# Fitting a nanobody to a LysR family regulator

A protein surface that mixes acidic, basic and oily side chains poses an awkward problem. A binder must compensate the charges it takes out of water while also fitting the nonpolar groups beside them. Here that surface belongs to a LysR family transcriptional regulator from Gammaproteobacteria, possibly a single domain of it, and the binder is a nanobody.

Target sequence: MKLHQLQALVASADSGSIRGAARQMELSQAAVTRALRELEQEQELPLLIRTPAGLGFTPYGKMLLAHARLVLNQLEQANMEMAGLRGLAEDQVKVAITPWLMLTVLPPAVMAFRKKMPKVKLE

Starting nanobody: QVQLQESGGGLVQAGGSLRLSCAVSGSISDIRRGGWYRQAPGKQREFVASIFSPRHKEYRDSVKGRFTISRDNAKNTVYLQMNSLKPEDTAVYYCNADVYLDDPNGDEYDYWGQGTQVTVSS

The two are predicted to dock like this:
Amino acid sequence: MKLHQLQALVASADSGSIRGAARQMELSQAAVTRALRELEQEQELPLLIRTPAGLGFTPYGKMLLAHARLVLNQLEQANMEMAGLRGLAEDQVKVAITPWLMLTVLPPAVMAFRKKMPKVKLE
Amino acid sequence: QVQLQESGGGLVQAGGSLRLSCAVSGSISDIRRGGWYRQAPGKQREFVASIFSPRHKEYRDSVKGRFTISRDNAKNTVYLQMNSLKPEDTAVYYCNADVYLDDPNGDEYDYWGQGTQVTVSS
């Protein structure tokens, strides 16, 4: 079970069609179809239902979709937290690169900043 | 562009056997699900059997133990082995398939064959 397969499954559910999923993921319809086919073949269970009303999901598909949303949400959360940590590290470098400002002009501003954001390290 | 060709129908005595074949052709990568439906005169079309994988097959209750569905992925063909045939199995049998297209365009959901007559005499 691969990440891009779960992404294709969720995108298909959110958009209601393979074409919509392809547009959302900026992939060809063939690429999305291949990801879903590989997922169904690996699981040996039907996940999708194609009806005149549109794209639907079997009970197996609905179960996997719920897990896929949780996995993708957790990955998104982890990415956001790592980006936040990179921002904090970058701020520390920027402050360190301008030490003349720390010694002459910004002592009061640095004190105010530390009071508002005590988690951010200044050095 | 996807075509389903049925074969193997005919006349058989009660207790006999027939094997239906459904060859799927066109710009497809694989058969996703294959199946058989049947329609007797004056009745609604009814589900007979379907296959998604060797581990996921479905049958109408009245044919369980007598009919066996299978598929050959190398030949893109779905089979229905019908044993212990009864006069009430007399119907036109339709192949139905859902496929993975080589170049999907979203305008197909499933495809149907033209039907093959099965007649079981008493």
């Amino acid at each position: 079970m691969k990440l891009h397969q779960l992404q294709a499954l969720v995108a298909s559910a959110d958009s209601g069609s393979i074409r919509g999923a392809a547009r959302q993921m900026e992939l060809s319809q063939a690429a999305v179809t291949r990801a879903l086919r590989e997922l169904e073949q690996e699981q040996e269970l039907p996940l999708l239902i194609r009806t005149p009303a549109g794209l639907g999901f079997t009970p197996y598909g609905k179960m996997l979709l719920a897990h896929a949303r949780l996995v993708l949400n957790q990955l998104e959360q982890a990415n956001m937290e790592m980006a936040g940590l990179r921002g904090l590290a970058e701020d520390q470098v920027k402050v360190a690169i301008t030490p003349w400002l720390m010694l002459t002009v910004l002592p009061p501003a640095v004190m105010a900043f530390r009071k508002k954001m005590p988690k951010v390290k200044l050095e | 562009q996807v075509q389903l060709q049925e074969s193997g129908g005919g006349l058989v005595q009660a207790g006999g056997s027939l094997r239906l074949s459904c060859a799927v052709s066109g710009s497809i990568s694989d058969i996703r699900r294959g199946g058989w439906y049947r329609q007797a005169p004056g009745k609604q079309r009814e589900f007979v059997a379907s296959i998604f994988s060797p581990r996921h097959k479905e049958y109408r209750d009245s044919v369980k133990g007598r009919f066996t569905i299978s598929r050959d992925n190398a030949k893109n063909t779905v089979y229905l082995q019908m044993n212990s045939l009864k006069p009430e199995d007399t119907a036109v049998y339709y192949c139905n398939a859902d496929v993975y297209l080589d170049d999907p365009n979203g305008d197909e959901y499933d495809y149907w064959g033209q039907g093959t007559q099965v007649t079981v005499s008493s």

All structures and binding changes here come from a computer's assessment of predicted interfaces, not from experiment. Residues are numbered sequentially along each chain rather than by an antibody scheme. Every mutation is in the binder and is made on the current lead, the best design so far.

## Round 1: R32Y

In CDR1, R32 forms a salt bridge with target E40, packs against target L48 and hydrogen-bonds to its backbone. What happens if it becomes tyrosine?

The mutation is strongly disfavored by the calculation, and no reliable pose emerges. Tyrosine has no positive charge to offer the glutamate, which probably matters, and its ring may be unable to mimic arginine's flexible reach.

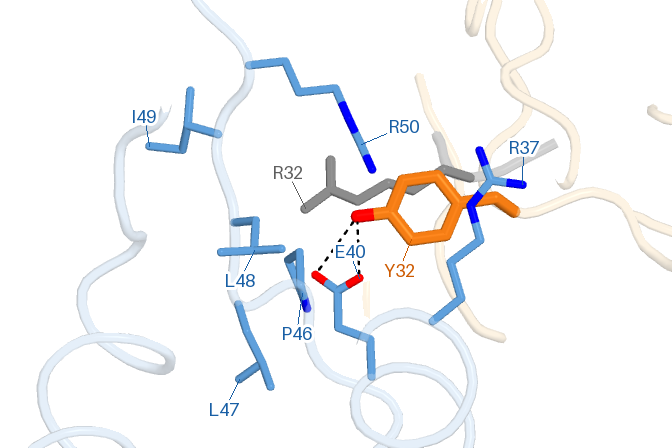
R32Y is shown near target E40 and L48, with the old side chain gray, the new one orange and target residues blue. Only one of the repeated predictions is pictured each time, with dashes for its possible hydrogen bonds; only those that persist from model to model count as bonds in the text.

## Round 2: R32N and Y109N

Asparagine replaces both R32, the partner of target E40 and L48, and CDR3's Y109, which rests against target T51 and P52. How does the pair fare?

It is predicted to be very damaging, and the binder's placement becomes uncertain. Asparagine is short and neutral, so it plausibly replaces neither the salt bridge nor the ring's packing. The two effects cannot be separated.

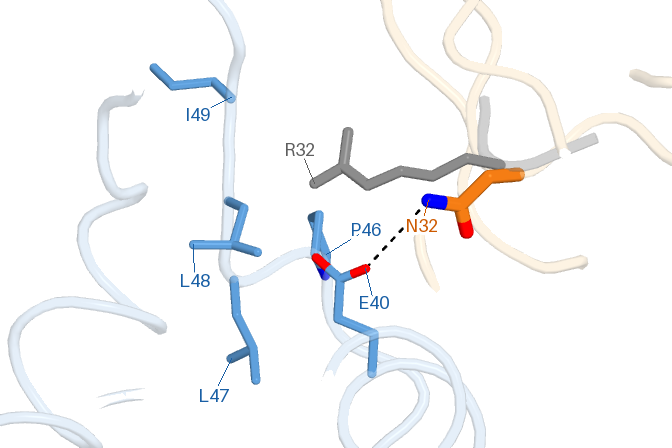
R32N is shown near target E40 and L48.

## Round 3: R32T, F52M and D98H

Besides R32 and its links to target E40 and L48, this round changes CDR2's F52, which lies against target E40, E44, L45 and P46, and CDR3's D98, which has no stable contact. What do threonine, methionine and histidine bring?

The design is predicted to bind far more weakly, with no trustworthy pose. Losing the arginine could be enough, although exchanging a flat ring for a flexible chain may add to the cost.

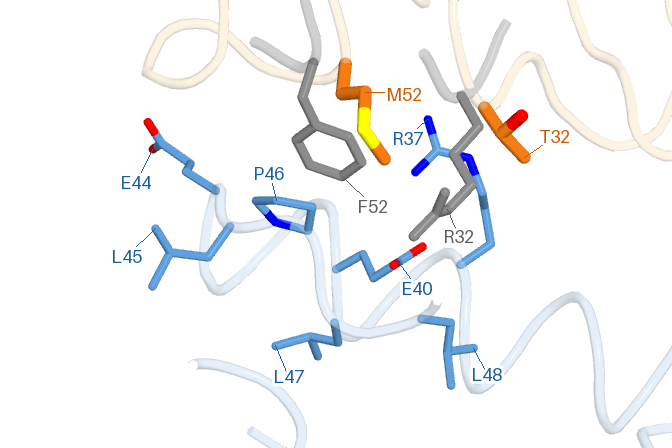
F52M and R32T are shown with target E40, E44, P46 and L48.

## Round 4: R32N and F52L

Asparagine again replaces the arginine paired with target E40, while leucine replaces the ring over target L45 and P46. What is the result?

The calculation heavily disfavors the combination and cannot settle on a pose. Leucine preserves oily character, but every design lacking R32 has fared similarly, so little can be concluded about leucine itself.

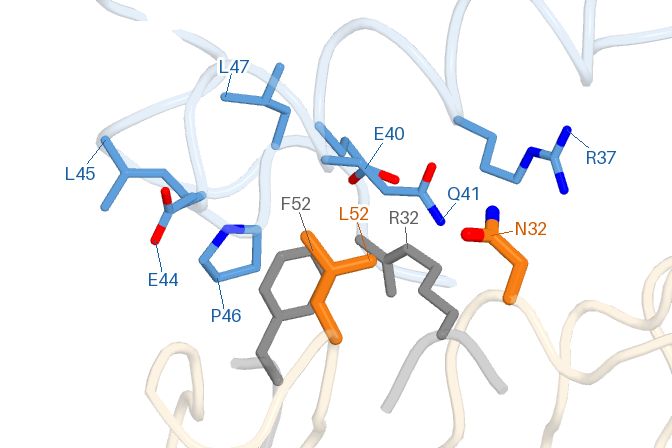
F52L and R32N are shown with target E40, E44, L45 and P46.

## Round 5: F52Y, V99I and Y100L

F52 gains a hydroxyl beside target E40 and E44. In CDR3, V99, with no stable contact, becomes isoleucine, and Y100, which packs against target R37 and hydrogen-bonds to target E40, becomes leucine. Does binding change?

The design is predicted to bind more weakly, and its pose is unresolved. Leucine cannot make Y100's hydrogen bond, one possible cause among these simultaneous changes.

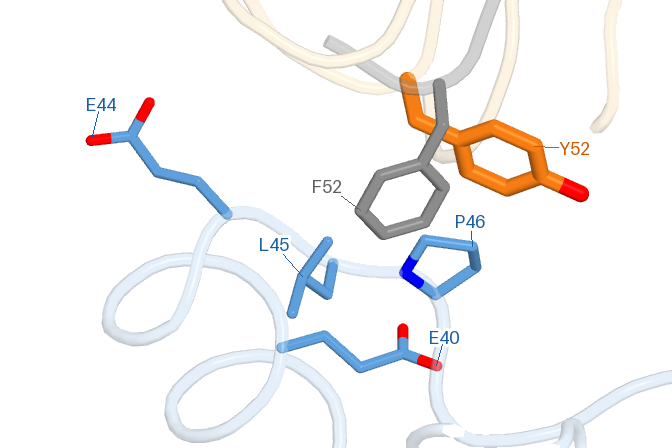
F52Y is shown with target E40, E44, L45 and P46.

## Round 6: F52Y, S53Y and P104T

F52 sits against the target loop from E44 to P46, and neighboring S53 touches target E44 and hydrogen-bonds to its backbone. CDR3's P104 meets the target helix at Q29, A30 and T33. How do two tyrosines and a threonine compare?

They are predicted to be damaging, again without a dependable pose. Added bulk may crowd CDR2, and removing proline may loosen CDR3.

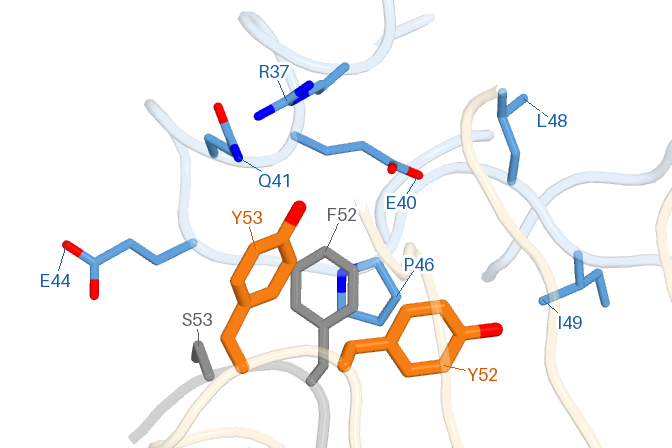
F52Y and S53Y are shown with target E40, Q41, E44 and P46.

## Round 7: H56Y and N105V

CDR2's H56 lies against target L45, P46 and Y60, while CDR3's N105 makes a backbone hydrogen bond with target R19. What follows from tyrosine and valine?

The pair is favored by the calculation and becomes the current lead. Y56 keeps histidine's partners, and V105 only grazes target R19. Binder E108 loses its salt bridge with target R50, and binder Y109 leaves target P52. The larger ring may cover the nonpolar patch better, but neither mutation is tested alone.

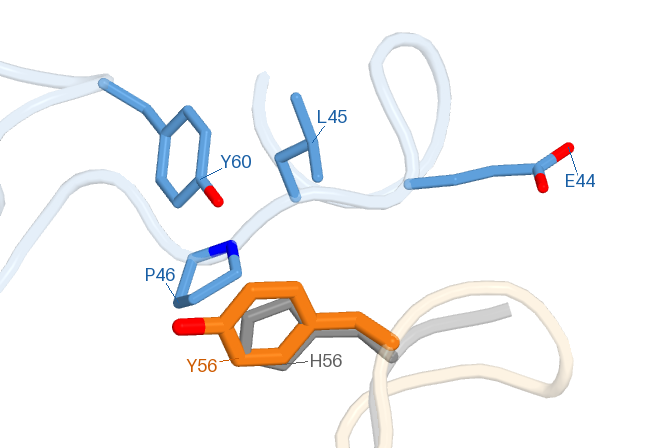
H56Y is shown with target L45, P46 and Y60.

## Round 8: F52Y, S53G and V99D

F52 and S53 both contact target E44, and V99 now brushes target R50. What happens with tyrosine, glycine and aspartate in their places?

Predicted binding is much weaker, and no convincing pose is found. Glycine removes serine's hydroxyl and makes the loop more flexible, either of which might unsettle CDR2, though the other mutations may contribute.

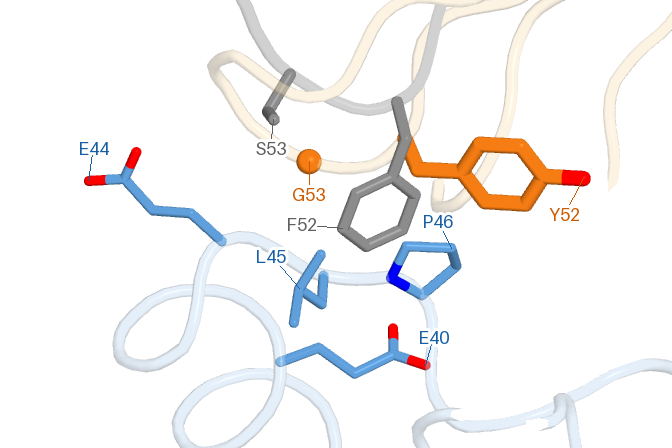
F52Y and S53G are shown with target E40, E44, L45 and P46.

## Round 9: R55I

CDR2's R55 forms a salt bridge with target E44. What does isoleucine do here?

The design is predicted to bind more tightly and takes over as the current lead. I55 packs against target E44, presumably along the carbon portion of its side chain. Salt bridges compete with water and restrict flexible side chains, so this one may be worth less than a compact nonpolar contact.

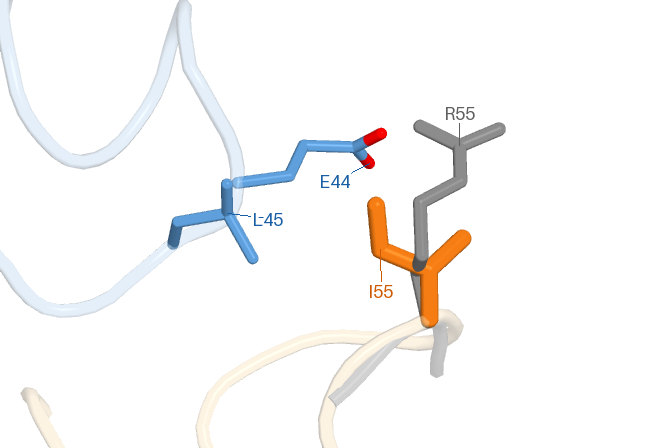
R55I is shown beside target E44 and L45.

## Round 10: D30G, D98Q and E108W

CDR1's D30 hydrogen-bonds to target Q41. In the current lead, D98 forms a salt bridge with target R50, while E108 has no lasting partner. What comes of replacing all three acids?

The set is predicted to be advantageous and is carried forward. The pose shifts: G30 just grazes target R37, Q98 has no stable contact, and W108 packs against target R50. Binder D107 now pairs with that arginine, while binder S29 and V105 gain backbone hydrogen bonds with target R37 and T33, respectively.

Binder Y100 loses its hydrogen bond to target E40, and binder Y109 stops packing against target R50. Binder R32 also no longer sits near that like charge. Relieved repulsion and tryptophan's broad face could both help, but no single mutation can be credited.

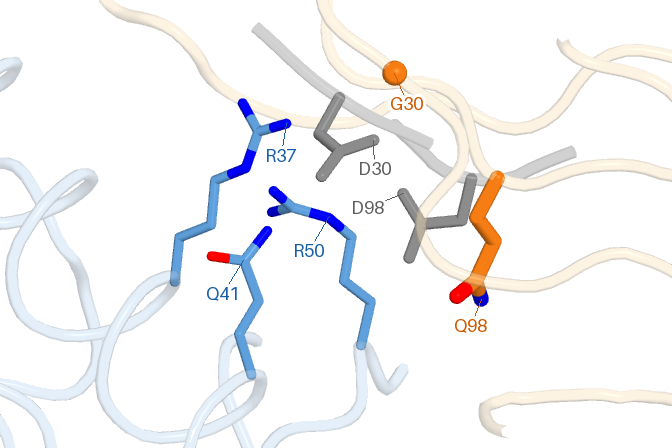
D30G and D98Q are shown with target R37, Q41 and R50.

## Round 11: F52Y and P54E

F52 packs against target E40, E44, L45 and P46, while nearby P54 only skims target E44. How are tyrosine and glutamate received?

The calculation disfavors them. Y52 hydrogen-bonds to target E40 and keeps the other packing contacts, while E54 finds no regular partner. Burying a hydroxyl may cost more than its bond returns, or the loop may suffer from trading proline for an acid near target E44.

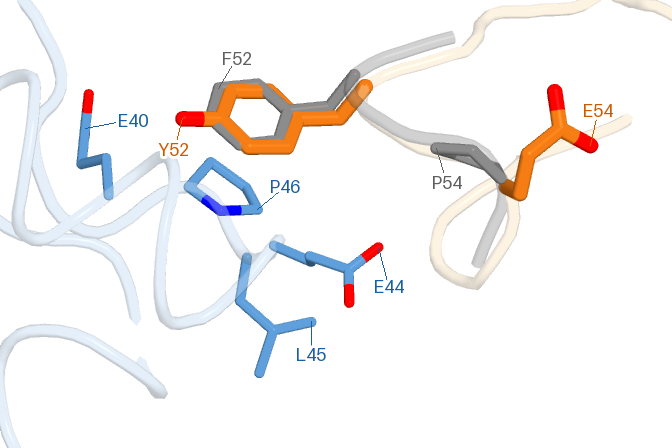
F52Y and P54E are shown with target E40, E44, L45 and P46.

## Round 12: F52P

What happens when F52, spanning target E40 and the E44 to P46 loop, becomes proline with nothing else changed?

This is predicted to be severely damaging, leaving no credible pose. Proline probably covers too little of that surface and may also distort the CDR2 backbone.

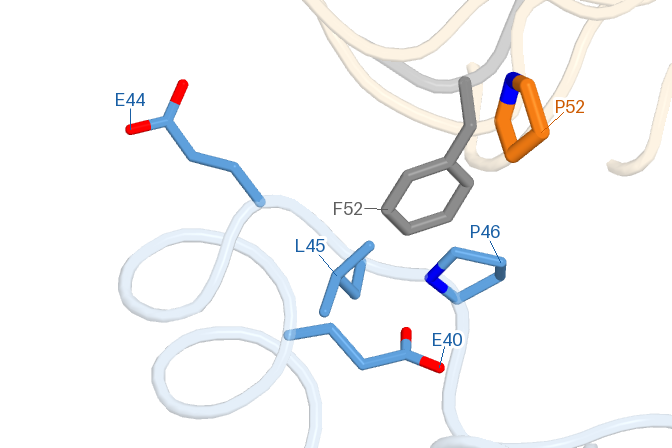
F52P is shown with target E40, E44, L45 and P46.

## Round 13: R33Y and Y100R

CDR1's R33 makes only glancing contact with target P46, and Y100 packs against target R37. What if their side-chain types are exchanged?

The design is predicted to bind much more weakly. Yet Y33 packs against target P46, and R100 stays against target R37 while forming a salt bridge with target E40. Binder W108 gains a backbone hydrogen bond with target R50, and binder S29 loses its own with target R37. These contacts do not readily explain so large a drop, though repulsion between binder R100 and target R37 is a candidate.

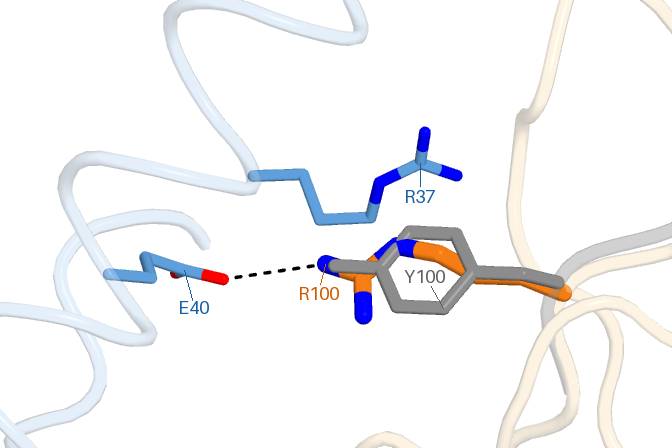
Y100R is shown with target R37 and E40.

## Round 14: S53Y

S53 touches target E44 and hydrogen-bonds to its backbone. How does tyrosine fare as the only change?

It is strongly disfavored by the calculation. Y53 packs against target Q41 and E44, but the backbone hydrogen bond is gone. The position seems to need a hydroxyl placed just where serine holds it.

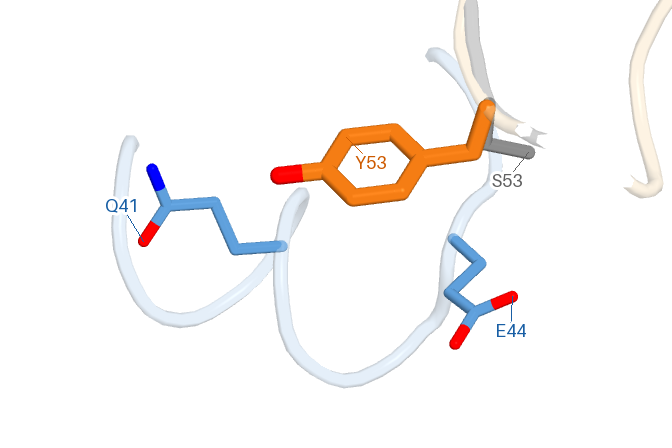
S53Y is shown with target Q41 and E44.

## Round 15: S53T, Y56T and V105M

Threonine replaces both S53, bonded to the backbone of target E44, and Y56, which covers target L45, P46 and Y60. Methionine replaces V105, whose backbone bonds with target T33. What is the effect?

The calculation strongly disfavors this design. T53 touches target E44 without the hydrogen bond. T56 bonds to that backbone instead but gives up tyrosine's packing, and M105 keeps the bond to target T33. The CDR2 losses are the likelier cause, although neither is isolated.

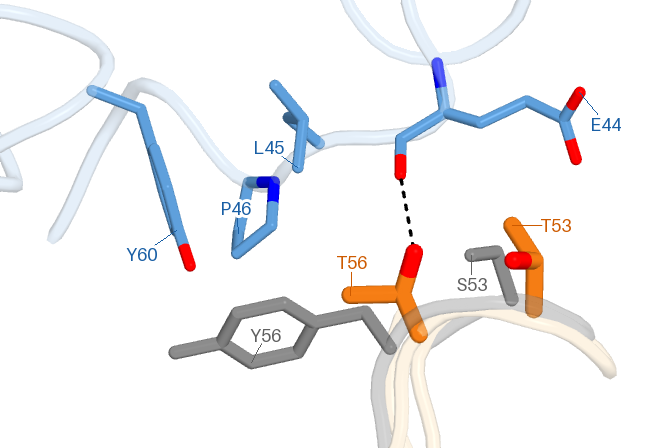
Y56T and S53T are shown with target E44, L45, P46 and Y60.

## The final design

The best design is the one from round 10, carrying D30G, R55I, H56Y, D98Q, N105V and E108W. It is predicted to bind far more tightly than the starting nanobody, with moderate confidence in the modelled interface.

Final nanobody: QVQLQESGGGLVQAGGSLRLSCAVSGSISGIRRGGWYRQAPGKQREFVASIFSPIYKEYRDSVKGRFTISRDNAKNTVYLQMNSLKPEDTAVYYCNAQVYLDDPVGDWYDYWGQGTQVTVSS

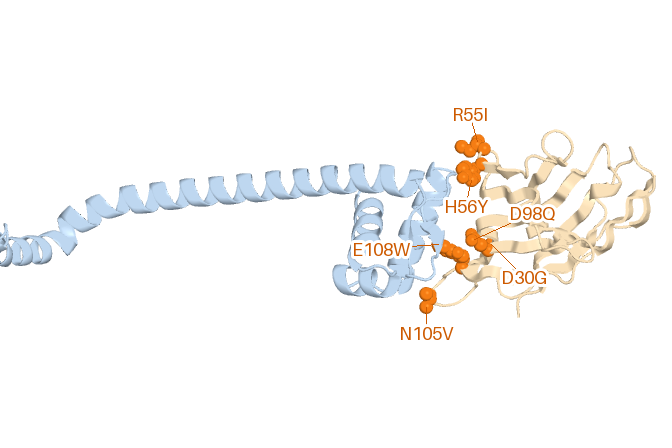
The final complex shows the target in pale blue and the binder in pale orange, with side chains that differ from the start as orange spheres.

## What this target wants from a binder

The predictions favor arginine at binder position 32, reaching target E40 and the backbone of target L48. Around the target's E44 to P46 loop, they favor phenylalanine at binder position 52, serine at 53 for its hydrogen bond, and nonpolar isoleucine over arginine at 55. A ring at 56 appears to suit target L45, P46 and Y60.

On evidence from combined mutations, the predictions also favor binder Y100 against target R37, and binder W108 and D107 at target R50. Hydrogen bonds from binder S29 and the backbone of V105 to target R37 and T33 complete the modelled interface.

The calculations argue against replacing binder R32, putting proline at 52 or enlarging S53, and more tentatively against tyrosine at 52 or arginine at 100. They also caution against valuing a salt bridge for its own sake, since one design improves on losing one and another worsens despite gaining one.